Reshaping a Helical Minibinder for a MarR-Type Domain

A phenylalanine on a short strand formed the aromatic landmark of the binding site on the target, an HTH marR-type domain-containing protein from Deinococcus. The site ran from this strand, across neighboring loops and helices, to a long helix bearing a histidine and several basic residues. The binder was a 74-residue minibinder built around two helices. All structures and binding effects described here were calculated, and none was measured.

Target sequence: MTQTLKKPIKHLEIRTYRRLAHIYLDNQEDLQEVLSDLGISNTEFDLLALVHANAGIAQQDLAAGLLVSAPNITYHVQRLAQRGLLERTSSGKFKCLHLTPEGTALIEKALPRVIQHHEEQFSGLSREEQLTLNHLLQRVKKDRDRRKKQRKNKESIST

Starting binder sequence: SEEARESLRDLAKDMREDRRDFLRMVRRQYRYYLEAGISPEDIRRYLRYAIAMFRAQLEDYRELFEIEARKARQ

This is the structural model for those sequences.
Amino acid sequence: MTQTLKKPIKHLEIRTYRRLAHIYLDNQEDLQEVLSDLGISNTEFDLLALVHANAGIAQQDLAAGLLVSAPNITYHVQRLAQRGLLERTSSGKFKCLHLTPEGTALIEKALPRVIQHHEEQFSGLSREEQLTLNHLLQRVKKDRDRRKKQRKNKESIST
Amino acid sequence: SEEARESLRDLAKDMREDRRDFLRMVRRQYRYYLEAGISPEDIRRYLRYAIAMFRAQLEDYRELFEIEARKARQ
């Protein structure tokens, strides 16, 4: 066992980030187990769940609801369509997504398991604590997005 | 009680900023789709996910407001 990371753990900001990263990685591992008998990845579950809640969603709008890049979305849509779990239709220049009956049955089986997993993940916190945590994370993201916008504005000013 | 009032003011500010940013995004996206030749009905369907996410965020603010309001009365 080494002490190579001792200095970073003295910074609260680094400890907070490492905790978030470990929670995320553990959650990804746990969800793979929850979904293991359904033969879908965590990303494919998220995609099916979004389409289930938003029948007719344009494929390009999936990126706003998922944690993956646009090329990965196309790959997963193609795989799920080949498995007969979703269908694509055209509306103007956009491709719109709908679940098949088989896709609906699969997501309705998966959803209760995933919901229960997340309820258990946060069950050590009171409702107020969960709302506070969610709000604090929103502030961190909003502040980062504001800083990124300010940097782009400064880069676009040429005089 | 003053702490709870300050918390309510901070939540109100955060909610107003988020609402402004959401409306700006929706207007921009609507215009983009309209210029691409998409019908208003289809545009509303394409924006439905973003609207649902923002409604969920408003419900979280409402619940936090209620919690802090109870603290302010006690």

In the starting model, binder residues Y33, I38 and Y46 gathered around that phenylalanine, target F94. Binder L11, D14, Y61 and L64 surrounded target H135 on the long helix, while binder D14, E17 and D18 formed salt bridges with target K142, and E17 also reached target R146. Each design was made from the running best and compared with it, beginning with this sequence. All swaps were in the binder.

The first design, L64H, was predicted to destabilize the complex. In the binder's second helix, L64 had rested against target L131 and H135. Histidine is more polar and less flexible in shape than leucine, so it may have been a poorer partner for L131 in these surroundings. The variant could not be placed reliably on the target, which left its own contacts unknown.

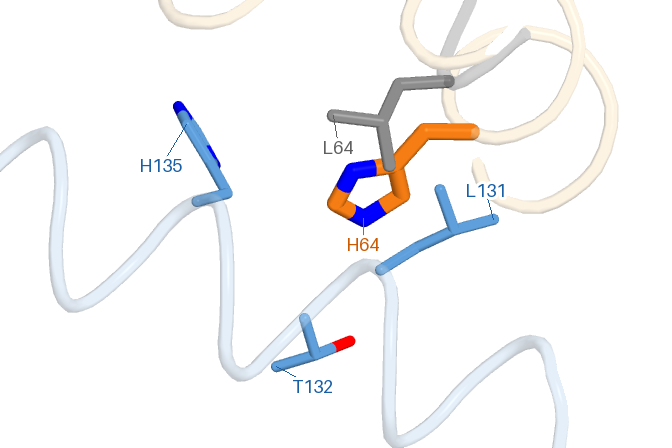
The L64H swap beside target L131, T132 and H135, with the old side chain in gray, the new one in orange and target residues in blue. Here and below, any dashes link polar atoms that lie close in one sampled model; the text counts only contacts that most of the models share.

I38A left the predicted stability essentially unchanged. Position 38 lay in the loop between the binder's helices, and alanine touched target F94 just as isoleucine had. Around it, binder A36 gained contact with F94 and binder Y32 formed a hydrogen bond with target Q60. Binder Y46, however, lost contact with target A58 and F94, and binder Y49 with target L50. These gains and losses may have canceled, and the starting sequence remained the running best.

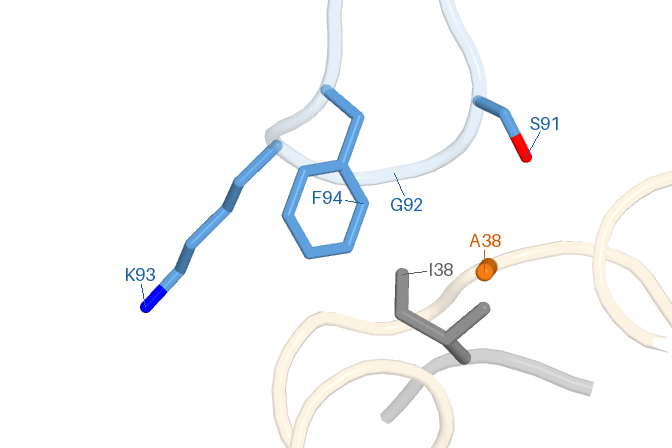
The I38A swap near target S91, G92, K93 and F94.

The next swap, E68M, was predicted to stabilize the complex. Binder E68, toward the end of the second helix, had placed its negative charge close to that of target E128. Methionine made no lasting contact with the target, so the benefit probably came from removing repulsion. A side chain can improve an interface simply by no longer opposing it. This design became the running best, and M68 was carried forward.

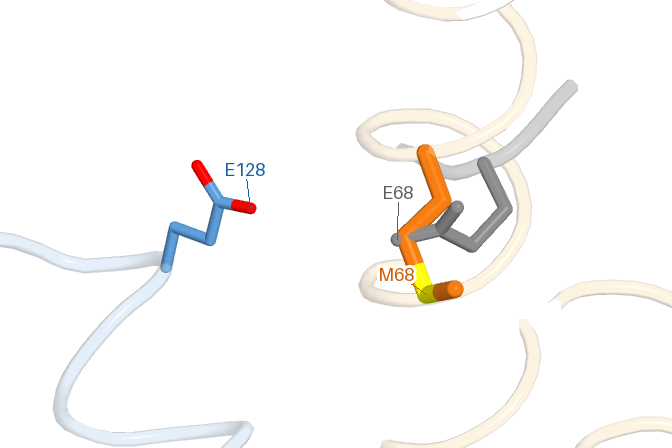
The E68M swap near target E128.

With L64Y, the prediction was a less stable complex. Binder L64 lay against target L131 in the running best, and the tyrosine variant gave no dependable binding geometry. Tyrosine, like histidine, replaces a branched aliphatic group with a flat ring bearing a polar group. Such a ring may have been hard to accommodate with the neighboring residues unchanged. Leucine was kept.

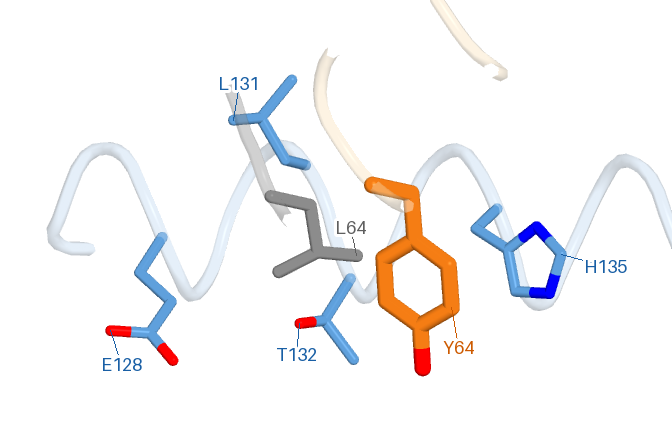
The L64Y swap among target E128, L131, T132 and H135.

D21T was also predicted to destabilize the complex. Neither aspartate nor threonine at this position in the binder's first helix held a steady contact with the target, so the contacts offered no explanation. The swap did remove a negative charge from a helix facing basic target residues, and threonine's branching near the backbone suits helices poorly, but both were only possible causes.

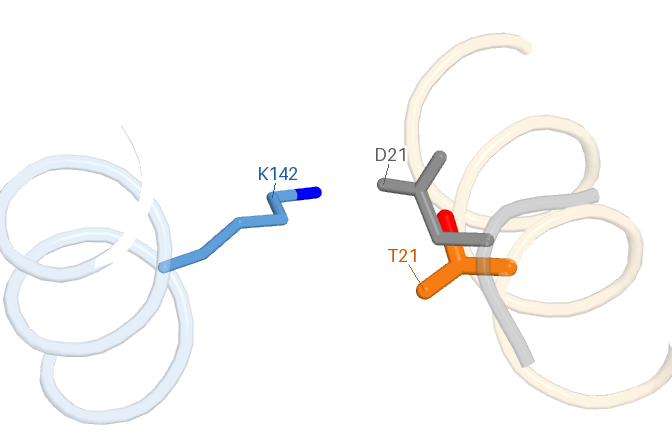
The D21T swap with target K142.

Predicted stability fell with E63W. In the second helix, binder E63 had done two jobs: its carboxylate formed a salt bridge with target R127, and its side chain lay along R127 and L131. Tryptophan offered more nonpolar surface but could not supply the charge. Its position at the interface was unresolved, though the result suggested that bulk was no substitute for the ion pair.

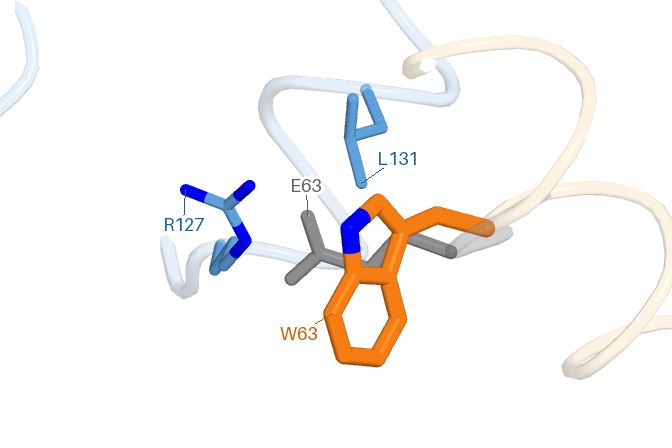
The E63W swap beside target R127 and L131.

A design combining D21N and E63V was predicted to destabilize the complex greatly. Binder D21 had no regular partner on the target, whereas E63 had paired with target R127 and touched L131. Both swaps removed a negative charge, and valine was also shorter and less favorable in a helix. No trustworthy model of the complex emerged, and the loss could not be divided between the two swaps.

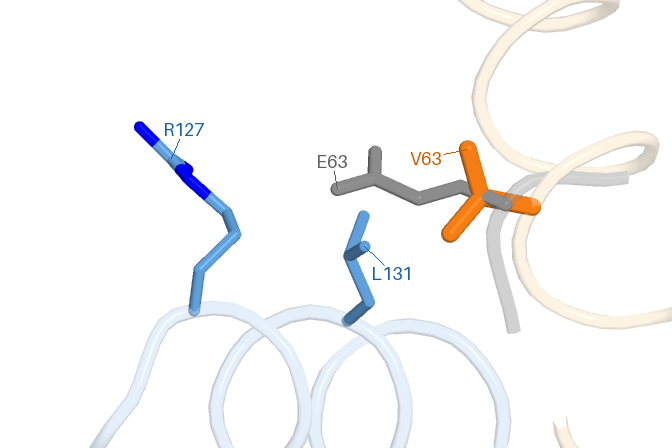
The E63V swap beside target R127 and L131.

Y33D with Y61H brought a large predicted destabilization. Binder Y33, in the first helix, had hydrogen bonded to target D61, and binder Y61, in the second, had leaned on target H135. An aspartate at 33 would shorten the side chain and present a negative charge toward an acidic partner. A histidine at 61 would offer H135 a smaller ring. Either might have mattered, but the variant's placement was too uncertain to show what happened.

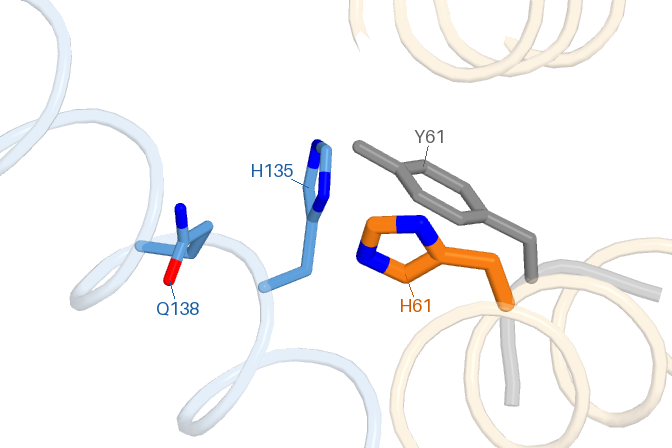
The Y61H swap near target H135 and Q138.

The pair L11E and I67V was likewise predicted to destabilize the complex severely. Binder L11, early in the first helix, had covered part of target H135, and binder I67, late in the second, had touched target E128. Glutamate put a charge in place of a nonpolar contact, while valine trimmed away a carbon. The new contacts could not be established, so reduced nonpolar coverage at this end of the site remained an inference about the pair.

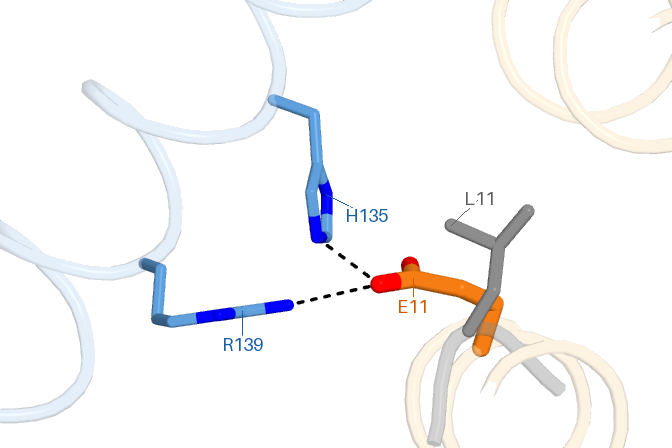
The L11E swap near target H135 and R139.

For D21R together with E63R, the computed stability dropped sharply. Binder D21 had made no persistent contact, but reversing the charge at 63 replaced the partner of target R127 with another arginine. The two swaps also made the binder much more positive opposite a helix rich in lysine and arginine. Repulsion was a plausible cause, although no reliable bound arrangement was found. The result agreed with the earlier designs that had removed either acid.

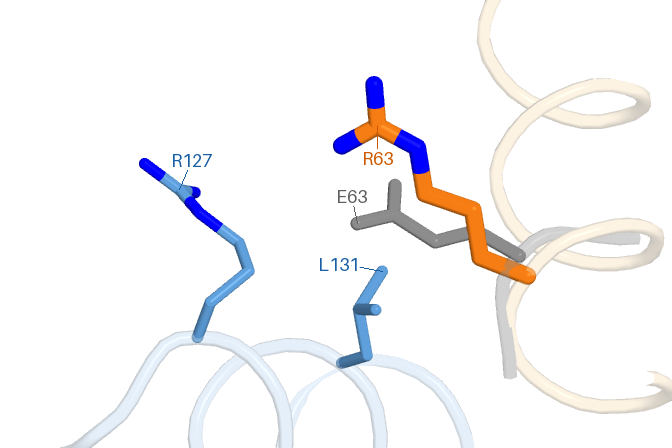
The E63R swap beside target R127 and L131.

L11A and D14R, made together, were predicted to destabilize the complex. Both original binder residues had touched target H135, and D14 had also hydrogen bonded to it and formed a salt bridge with target R139. Alanine would cover less of the histidine, and arginine would bring a like charge toward R139. The variant's binding mode was uncertain, and neither swap could be blamed alone.

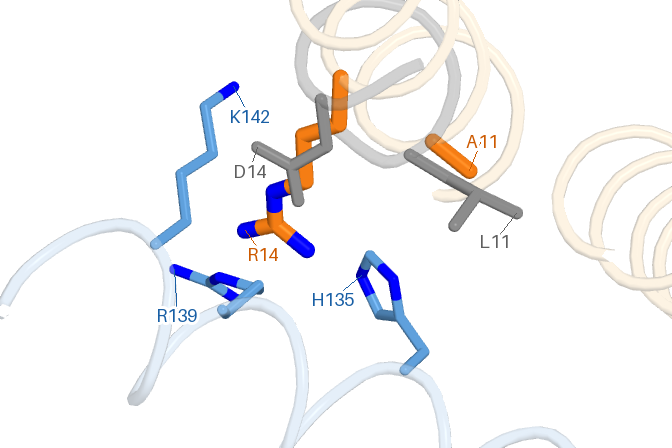
The D14R and L11A swaps near target H135, R139 and K142.

R48E lowered the predicted stability as well. Binder R48, in the second helix, had only grazed target N54, and the glutamate variant could not be positioned with any assurance. So light a contact did little to explain the loss. The result did show that adding negative charge was not helpful everywhere on the binder.

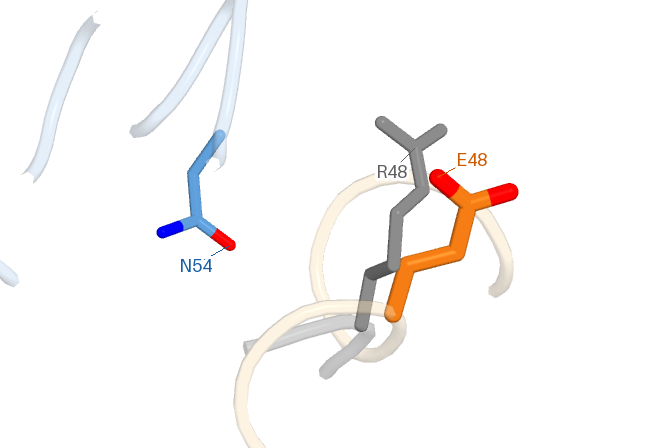
The R48E swap near target N54.

The combination of R48M and L64P was predicted to be strongly destabilizing. Methionine removed the charge from the binder residue that brushed target N54, and proline replaced the leucine lying against target L131. Proline lacks the backbone NH needed for a helical hydrogen bond, so it could have distorted the second helix. That was a reasonable suspicion, but the swaps were not separated and the variant yielded no credible complex. The E68M design was still the running best.

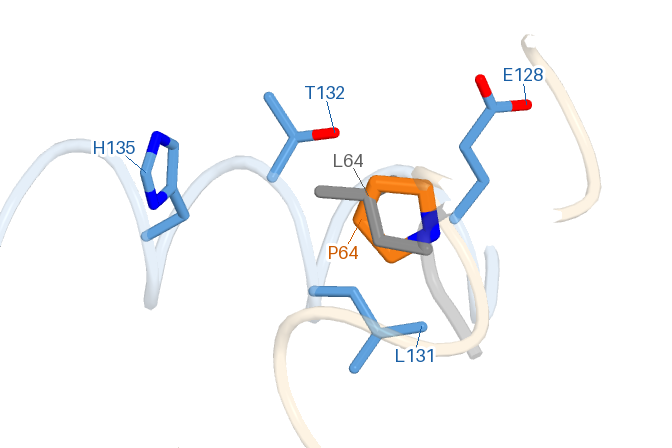
The L64P swap, laid onto the earlier design's pose, with target E128, L131, T132 and H135.

Y46F was predicted to stabilize the complex. In the running best, binder Y46, near the start of the second helix, had touched target I57 and A58. Phenylalanine kept the contact with A58 and settled against target F94 and C96, while binder A36 also came into contact with F94. Losing the hydroxyl probably let the ring sit more comfortably in this largely nonpolar patch, since a buried polar group is costly without a good hydrogen bond. F46 joined M68 in the new running best.

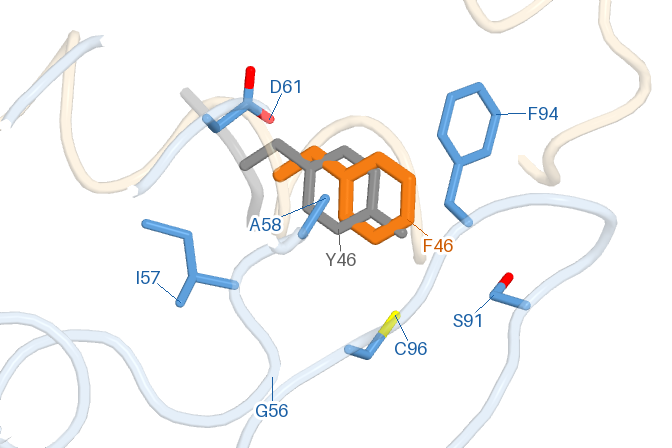
The Y46F swap among target residues including I57, A58, F94 and C96.

A design carrying I38A and A50F gave a further predicted stabilization. Binder A38 retained the loop's contact with target F94. In the second helix, where A50 had made no sustained contact, F50 reached target D61. Binder Y49 gained contact with D61 and lost it with target G65, and binder Y32 took over from Y33 in hydrogen bonding to target Q60. The larger side chain at 50 may have filled unused space. However, A50F was never tested alone, and I38A had been neutral only in a different background, so the credit belonged to the pair. Both swaps entered the running best.

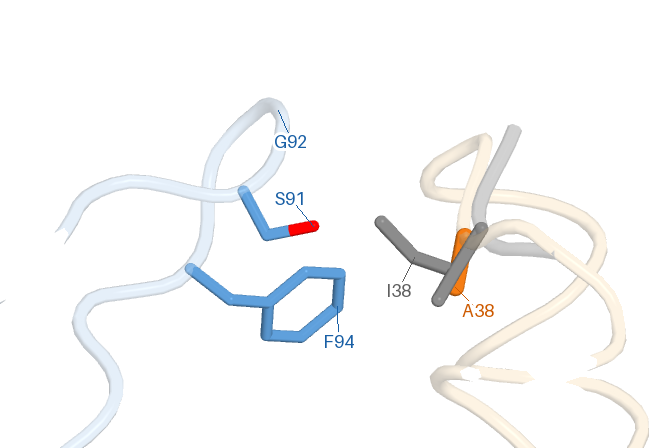
The I38A swap near target S91, G92 and F94.

D10E made no appreciable difference to the predicted stability. Binder D10, in the first helix, had no consistent target contact, and the longer glutamate only just reached target R139. The charges were complementary, but a glancing contact at the edge of an interface often contributes little. The swap was not retained.

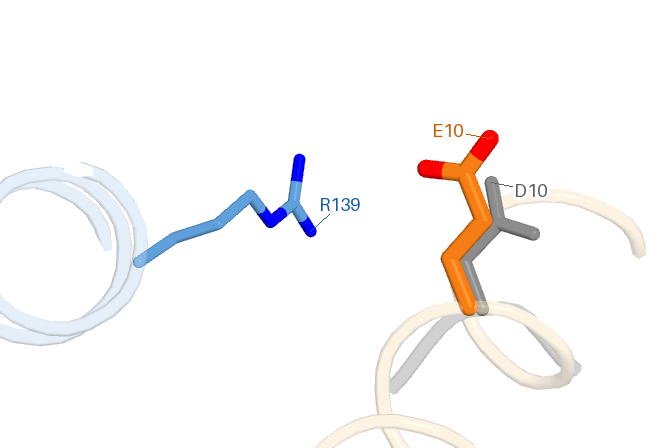
The D10E swap near target R139.

Y33L was predicted to destabilize the complex by a wide margin. Binder Y33 had hydrogen bonded to target D61 while its ring rested on target F94. Leucine could not make that bond and kept only a faint contact with F94. The neighboring binder Y32 also lost its contacts with target Q60 and F94. Tyrosine thus appeared to support the local arrangement through both its ring and its hydroxyl, consistent with the earlier design containing Y33D. Unlike the hydroxyl at 46, this one had a partner in the running best.

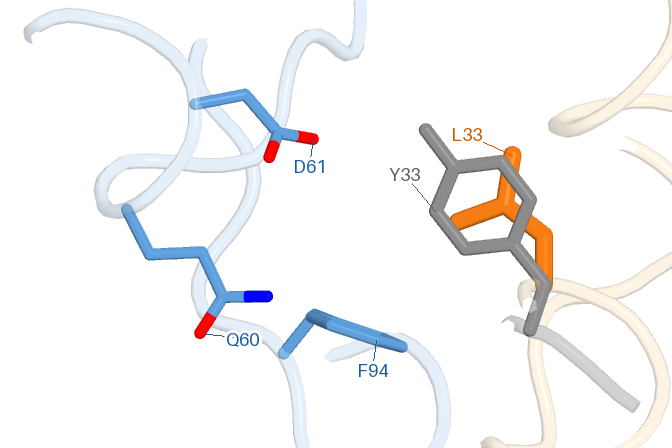
The Y33L swap beside target Q60, D61 and F94.

With I43A and A52N, the complex was predicted to be about as stable as before. Both positions lay in the binder's second helix, and neither original residue had engaged the target steadily. A43 did not do so either, N52 made a marginal contact with target N54, and binder R45 lost its contact with target G56. These small changes gave no net advantage, and the running best stood.

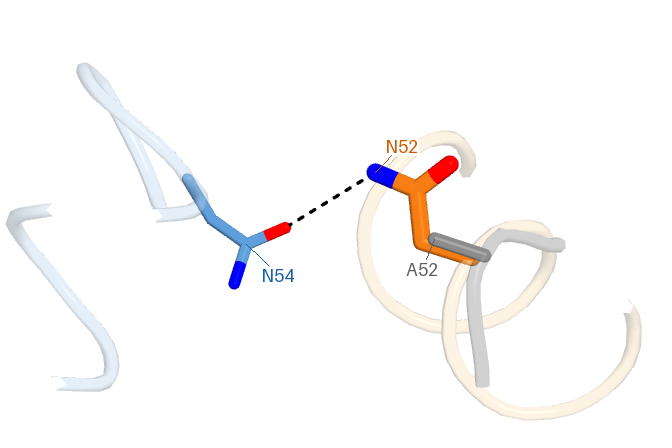
The A52N swap near target N54.

D60L paired with L64H also left the predicted stability roughly level. Binder D60 had touched target L131 and hydrogen bonded to N134, whereas leucine only skimmed them. Binder H64 kept the contact that L64 had made with L131, added target T132 and H135, and hydrogen bonded to T132. Elsewhere, binder Q57 gained a hydrogen bond to target Q138, D14 came against target R139 and M68 against target E128, while binder D14 and Y61 lost close packing with H135. Gains and losses may have balanced. Because L64H alone had been unfavorable in the starting sequence, its effect seemed to depend on its surroundings. Neither swap was carried forward.

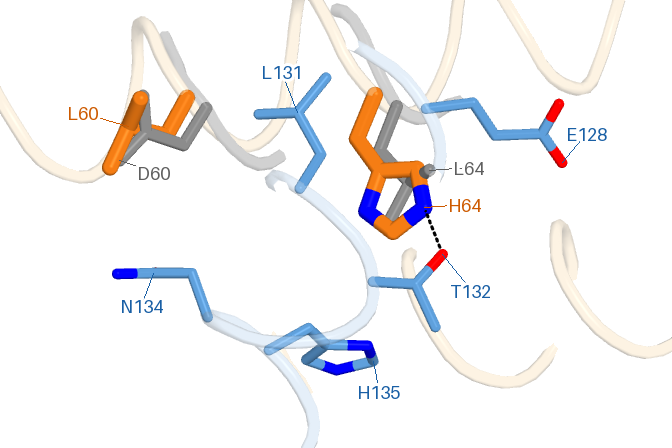
The L64H and D60L swaps among target E128, L131, T132, N134 and H135.

The best design overall therefore carried I38A, Y46F, A50F and E68M. It was predicted to form a far more stable complex than the starting binder, and its interface was modeled with confidence.

Final binder sequence: SEEARESLRDLAKDMREDRRDFLRMVRRQYRYYLEAGASPEDIRRFLRYFIAMFRAQLEDYRELFEIMARKARQ

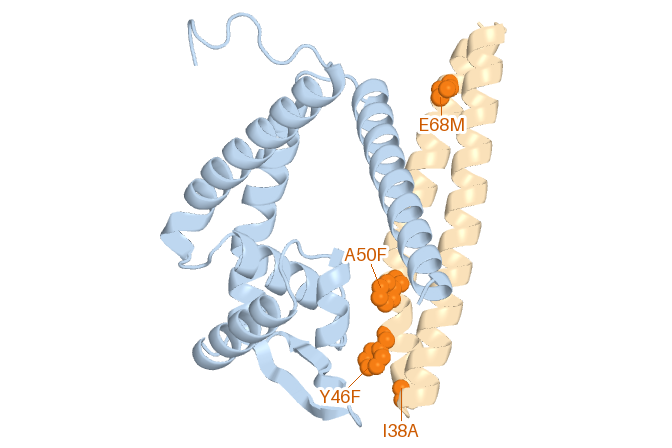
The whole final complex, with the target in pale blue, the binder in pale orange and side chains that differ from the start as orange spheres.

The predictions favored a binder that met each part of this site with different chemistry. Around target F94, they favored phenylalanine at binder position 46, against target A58, F94 and C96, and tyrosine at 33, with its hydroxyl directed to target D61. Alanine at binder 38 with phenylalanine at 50 was favored as a pair, with binder Y32 bonding to target Q60. Along the target's long helix, the favored design held binder L11 and Y61 against target H135 and binder L64 against target L131, although the evidence for 11 and 61 came from paired swaps. It matched target R127 with binder E63, and the basic stretch of target R139, K142 and R146 with binder D14, E17 and D18, while binder position 68 was better uncharged near target E128. The changes to avoid, by these predictions, were placing like charges across the interface, removing the acids at binder 21 and 63, replacing Y33, reversing the charge of R48, and putting proline or an unaccompanied polar ring at 64.